# Designing a minibinder against a cupin barrel

A phenylalanine sits on a strand of the target, just past a short loop carrying an aspartate. Its ring is a landmark in a site made mostly of hydrophobic strand residues. The target is a Cupin 2 conserved barrel domain-containing protein from Pseudomonadaceae, and its partner here is an 83-residue minibinder.

Target sequence: MDPVEGSSVHGDAFDLQLRPFALGESVMGGVGDLGEEVGAVVEGSFDVFAADECYSLSAGEAIIIPPHEPRRWVCTSAAGLLYRVIVRMGTVQEGVS

Starting binder: PFPYYNFDFDKEKKTITLRKKENEEEEITVDAAEAKEKNKGKGYKEEEEEGLAYAASNAGSSFSRALLAFLYTLALVLLALLN

Here is the predicted structure of the unmutated complex.
Amino acid sequence: MDPVEGSSVHGDAFDLQLRPFALGESVMGGVGDLGEEVGAVVEGSFDVFAADECYSLSAGEAIIIPPHEPRRWVCTSAAGLLYRVIVRMGTVQEGVS
Amino acid sequence: PFPYYNFDFDKEKKTITLRKKENEEEEITVDAAEAKEKNKGKGYKEEEEEGLAYAASNAGSSFSRALLAFLYTLALVLLALLN
Repeated sequence: MDPVEGSSVHGDAFDLQLRPFALGESVMGGVGDLGEEVGAVVEGSFDVFAADECYSLSAGEAIIIPPHEPRRWVCTSAAGLLYRVIVRMGTVQEGVS
Repeated sequence: PFPYYNFDFDKEKKTITLRKKENEEEEITVDAAEAKEKNKGKGYKEEEEEGLAYAASNAGSSFSRALLAFLYTLALVLLALLN
């Protein structure tokens, strides 16, 4: 299938998502963990809520969200296409179990 | 306030350019055709590693590691959309 239609990749260094949105549809948090994120609006328009602020983006715009910052994306156009890249924080825990 | 950027995909050159909104003199361009050739026959894990290598080779720039990796992978995605 075309990777544009809701593709998500859980990689070793990045979490990637290219996802279409409908008007008013929202997602909260990262694709994996809350790593540093670059969100780019490929089509349509979006609001992103982070740091108790609202950032409005349209096609051709991107924003960086720092690691550990809660974030929520909301599509504000009839249809939107959002590309998100989140750098995995690289936490490795030793198993005790 | 978080950094805002403009990106532009040039279909003829097959390049994507990222510019800071406040200072248009700071920009970086990725050649999507070159990136695709380097990743020919590779899976997503190898593409991820090439994006990190691209970020490392540009570590002296004002752009973050995440942004550089983002731009590299977005170039591959946008080029695929043209085909």

In the starting model, binder P3, Y5 and F7 form backbone hydrogen bonds with target I64, A62 and G60. The binder's second helix meets that phenylalanine, target F14, and the loop before it, while its third helix lies across target V38, A40, Y83 and V85. All structures and binding effects here come from calculation and await testing at the bench. Each step makes one substitution in the running best.

## 1. G51A

Problem: What happens when G51A adds a methyl group to the binder's second helix?

Solution: The variant is predicted to bind better and becomes the running best. Glycine has no consistent target contact, whereas alanine just reaches target F14. Alanine also suits a helix better than flexible glycine, which may matter as much as this light touch.

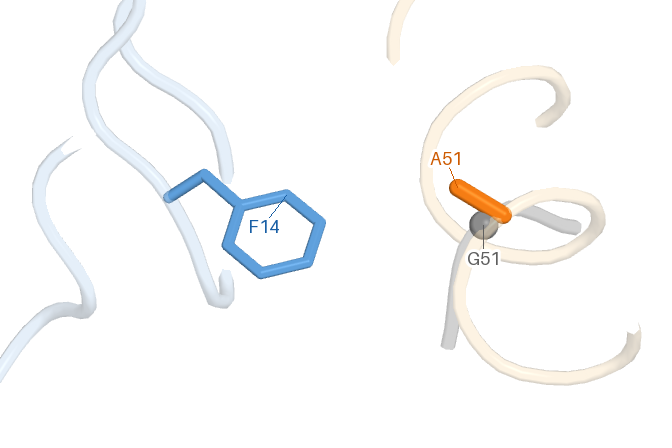
Binder G51A beside target F14, with the old residue gray, the new one orange and the target blue. In every panel, a dashed line is a polar contact in that particular model; the discussion ignores those that don't recur across predictions.

## 2. Y4R

Problem: How does Y4R, exchanging a ring for a flexible, charged chain, fare on the binder's first strand?

Solution: The calculation favors it, and R4 is carried forward. Tyrosine rests against target Y55, L57 and I63, while arginine retains only I63. These reduced contacts do not explain the gain.

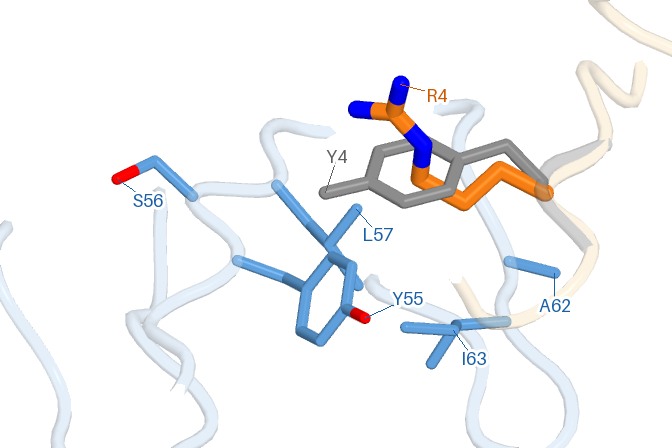
Binder Y4R with target Y55, L57 and I63.

## 3. Y5I

Problem: Isoleucine is common in strands. What does Y5I do at the next binder position?

Solution: Predicted affinity is lower, so Y5 stays. The backbone hydrogen bond to target A62 survives, but side-chain contact shifts from target I64 to A62, and binder K21 loses its packing against target E61. The longer tyrosine may cover I64 in a way isoleucine cannot.

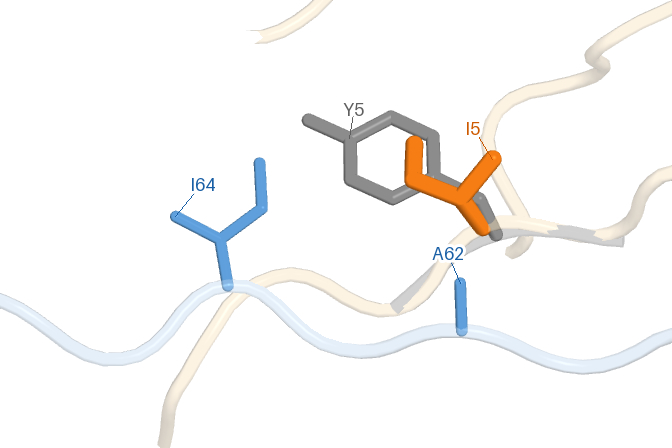
Binder Y5I near target A62 and I64.

## 4. F70Y

Problem: F70Y adds a hydroxyl to a ring on the binder's third helix. Does one atom matter?

Solution: The variant is predicted to bind worse, and F70 is retained. Phenylalanine nestles among target V38, A40, Y83 and V85. Tyrosine trades A40 and Y83 for target F14 and V87, and hydrogen-bonds to the backbone of target E36. Satisfying the hydroxyl plausibly draws the ring out of its hydrophobic seat.

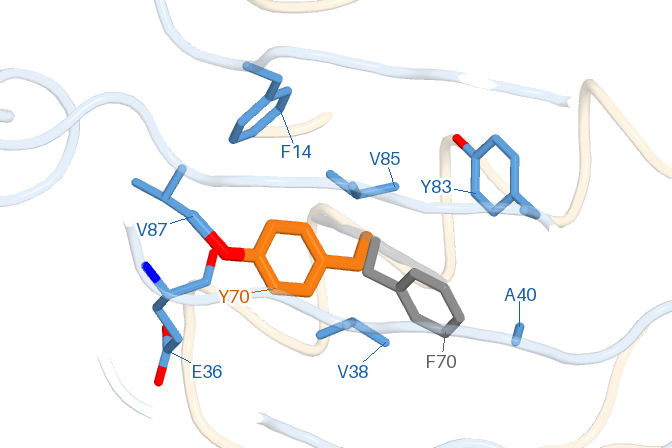
Binder F70Y among target F14, E36, V38, A40, Y83, V85 and V87.

## 5. E48W

Problem: What follows when E48W replaces an acid with a large aromatic group on the binder's second helix?

Solution: The calculation strongly disfavors it, so E48 remains. Despite the nearby negative charge of target D12, glutamate lies along target G11 to F14 and hydrogen-bonds to the backbone of D12, A13 and F14. Tryptophan contacts target F14 and L16 but makes none of those bonds. Losing this hold on the loop is the likely cost.

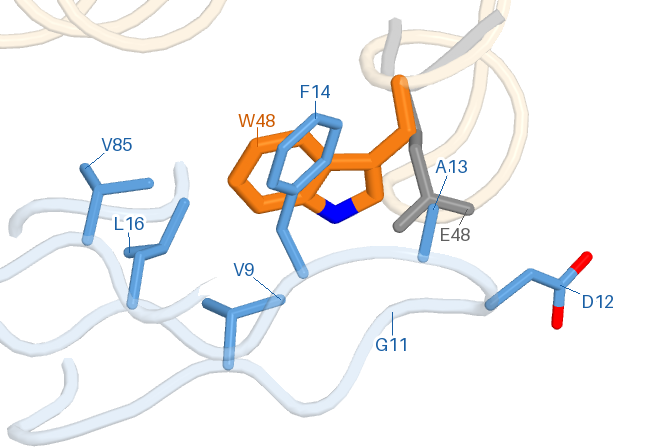
Binder E48W with target G11, D12, A13, F14 and L16.

## 6. S64L

Problem: How does a binder loop respond to the larger, hydrophobic side chain of S64L?

Solution: Predicted affinity is far lower, and serine stays. Serine grazes target I64, while leucine finds no lasting partner. Binder L67 loses target V38, although binder F7 and F63 gain contact with target V41 and I64, respectively. The contacts do not readily explain so large a drop, but the loop's shape may depend on a small or polar residue.

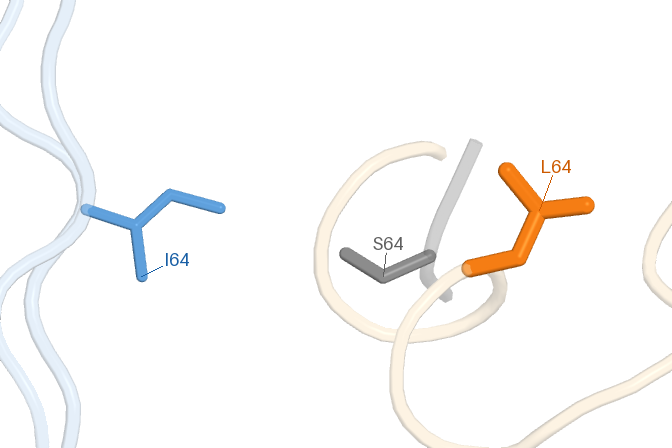
Binder S64L next to target I64.

## 7. A80Y

Problem: What does A80Y contribute near the end of the binder's third helix?

Solution: Predicted binding is about the same, and the running best keeps A80. Alanine makes no regular contact, while tyrosine reaches target D2. Touching this polar residue near the target's terminus apparently adds little.

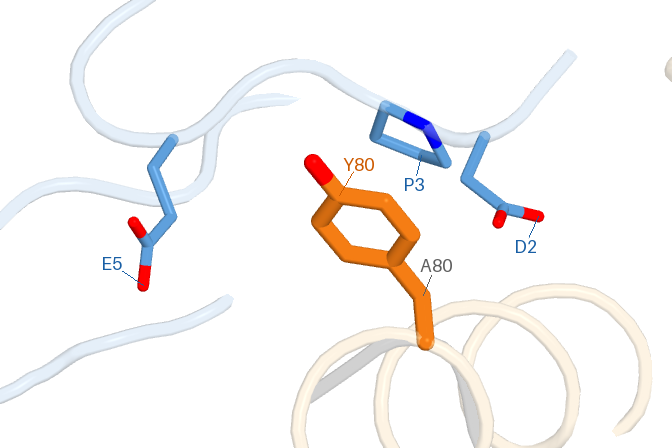
Binder A80Y with target D2, P3 and E5.

## 8. R4L

Problem: Back on the binder's first strand, what comes of removing the charge with R4L?

Solution: The calculation has no clear preference, so R4 stays. Both side chains touch target I63, and leucine adds target Y55. Since a neutral residue does about as well, arginine's advantage over tyrosine probably does not require its charge.

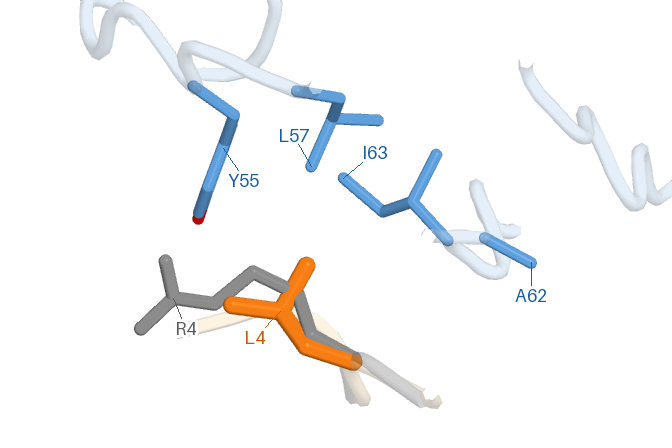
Binder R4L alongside target Y55, L57 and I63.

## 9. A69I

Problem: A69I puts a branched hydrophobic group on the binder's third helix. How does it fare?

Solution: Predicted affinity is higher, and I69 joins the running best. Alanine and isoleucine both contact target F14, but now binder A51 also settles against that ring, and binder L52 and F7 gain contact with target A13 and V41, respectively. The added bulk seems to tighten the fit of both helices around F14.

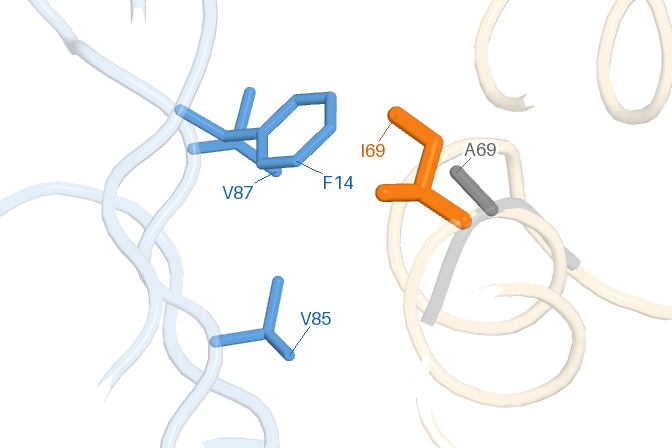
Binder A69I with target F14, V85 and V87.

## 10. L81K

Problem: What is the effect of L81K, which places a positive charge near the binder's C-terminus?

Solution: Predicted affinity is essentially unchanged, and L81 is kept. Leucine brushes target L18 and L81, whereas lysine forms a salt bridge with target E5. Such bridges often yield little at an interface edge, where water competes for both charges, so this may be an even trade.

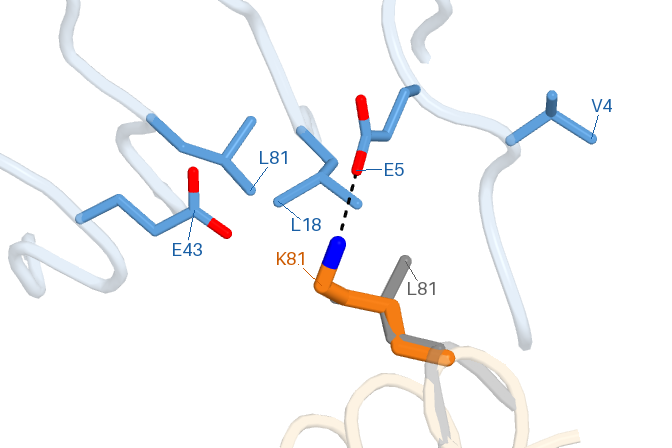
Binder L81K near target E5, L18 and L81.

## 11. A66R

Problem: And what of a positive charge early in the binder's third helix, with A66R?

Solution: This variant is predicted to bind much worse, leaving A66 in place. Alanine sits against target E36. Arginine forms a salt bridge with it and reaches target V87, while binder L78 gains target V42. However, binder A51 and T73 lose target F14, and binder L52 loses target A13. The long side chain probably pries the helices away from that region.

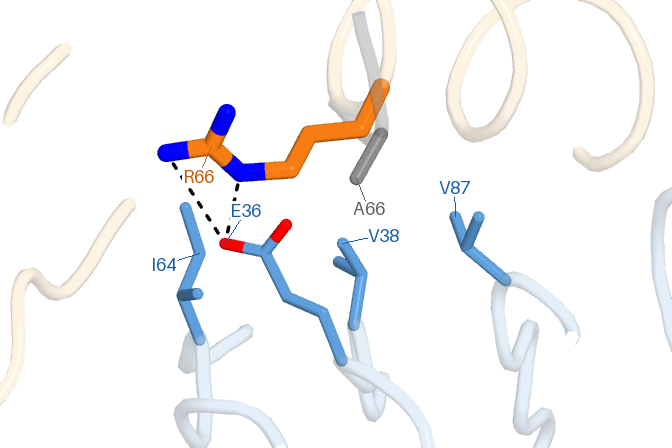
Binder A66R with target E36, V38 and V87.

## 12. E48H

Problem: How does histidine compare with glutamate when E48H is made in the binder's second helix?

Solution: The two are about level in predicted affinity, so E48 stays. Histidine preserves contact with target G11 through F14 and the hydrogen bond to the A13 backbone. It gives up the other backbone bonds, perhaps offset by relief from repulsion with target D12. The contrast with tryptophan suggests that fitting and bonding to this loop matter more than charge.

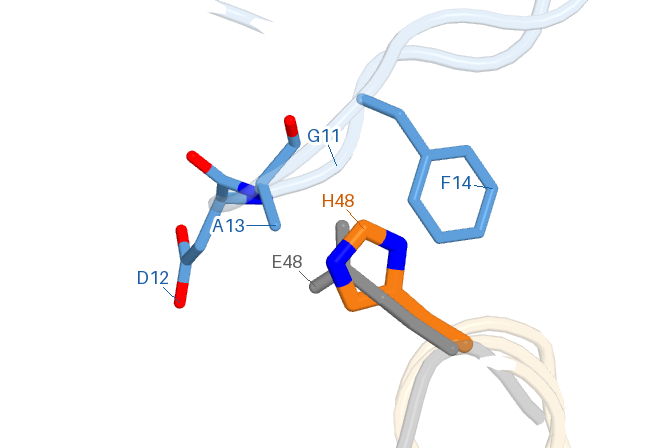
Binder E48H beside target G11, D12, A13 and F14.

## 13. R4W

Problem: What does R4W, introducing the largest side chain, do on the binder's first strand?

Solution: It is disfavored by the calculation, and R4 is retained. In the current running best, arginine lies against target L57 and I63. Tryptophan keeps L57 and gains target Y55 but loses I63. With tyrosine also trailing arginine, and leucine matching it, the position appears to prefer a nonaromatic chain.

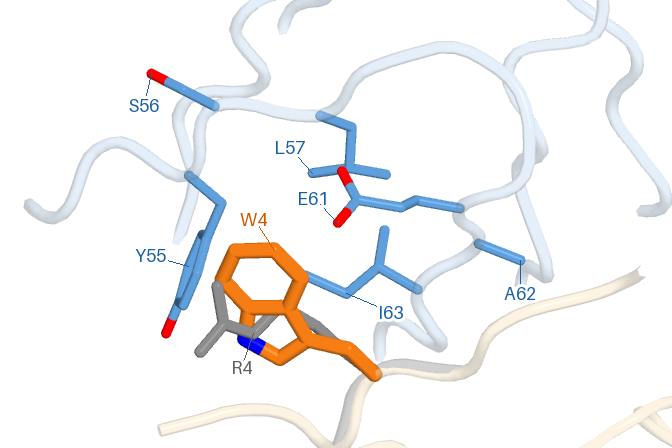
Binder R4W with target Y55, L57 and I63.

## 14. A66Y

Problem: How does an uncharged ring fare in the binder's third helix, with A66Y?

Solution: Predicted affinity falls sharply, so alanine stays. Where alanine meets only target E36, tyrosine also touches target F14, E37, V38, V85 and V87 and makes hydrogen bonds to the target backbone. Yet binder A51, L52 and L67 lose target F14, A13 and I64, respectively. Arginine causes similar losses, which suggests that bulk here displaces the surrounding interface, whatever contacts it makes itself.

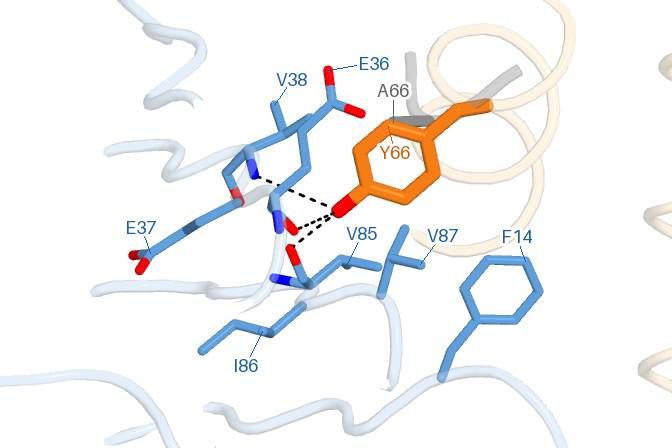
Binder A66Y among target F14, E36, E37, V38, V85 and V87.

## 15. F7V

Problem: F7V puts a smaller, strand-friendly residue on the binder's first strand. What results?

Solution: The design is predicted to bind worse, and F7 remains. Valine keeps the backbone hydrogen bond with target G60 but loses the ring's packing against target A40, V41, G60 and E61. Binder F70 and V77 also lose target A62 and L18, respectively. Backbone pairing thus seems to be only part of this position's job.

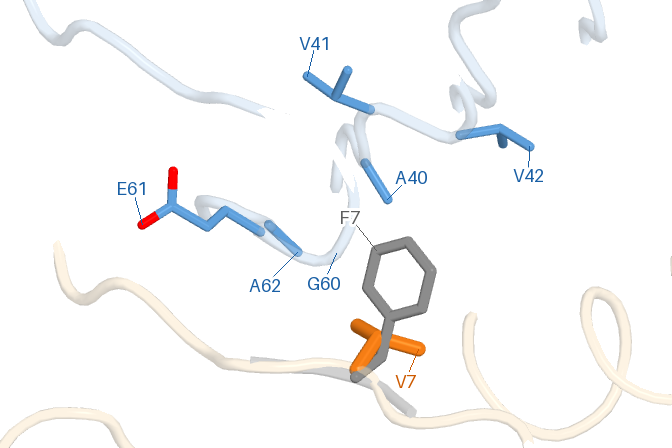
Binder F7V with target A40, V41, G60 and E61.

## 16. L81F

Problem: What changes when L81F places an aromatic ring near the end of the binder's third helix?

Solution: The calculation disfavors it, so leucine is kept. Light contact with target L18 and L81 becomes light contact with target V4 and L81, while binder F70 loses target A62 and binder V77 loses target L18. Because flexible lysine is tolerated here, the rigid ring may be nudging the helix out of position.

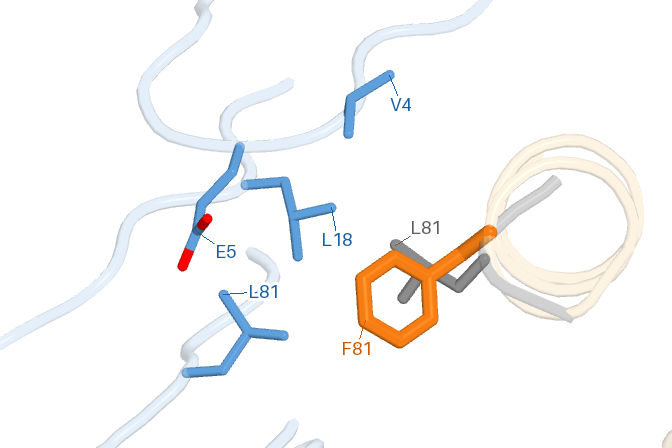
Binder L81F near target V4, L18 and L81.

## What this target wants from a binder

The overall best design carries Y4R, G51A and A69I. It is predicted to bind far better than the start, and its interface is modelled with confidence.

Final binder: PFPRYNFDFDKEKKTITLRKKENEEEEITVDAAEAKEKNKGKGYKEEEEEALAYAASNAGSSFSRALLIFLYTLALVLLALLN

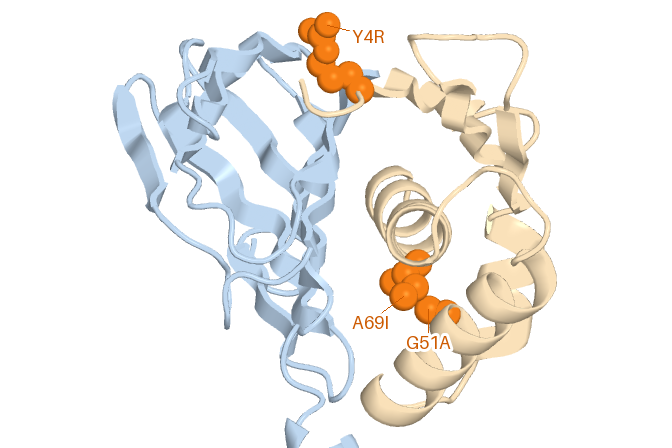
The whole final complex, with the target pale blue, the binder pale orange and the side chains changed by Y4R, G51A and A69I as orange spheres.

The predictions favor a binder whose backbone pairs with the target strand from G60 to I64. Along this stretch, they prefer aromatic Y5 and F7 in the binder to the smaller branched residues tried, and arginine or leucine to a ring at position 4.

Around target F14, they favor close hydrophobic packing from binder A51 and I69. Binder position 48 does best with a polar side chain, glutamate or histidine, that hydrogen-bonds to the backbone of the adjoining target loop. The patch formed by target V38, A40, Y83 and V85 is better served by phenylalanine than tyrosine at binder position 70.

The largest predicted penalties come from tryptophan at binder position 48, leucine in place of serine at 64, and bulky replacements for alanine at 66. At the edge, new contacts from binder positions 80 and 81 bring no predicted gain, and phenylalanine at 81 is disfavored. Judge an added contact by what happens to the rest of the interface.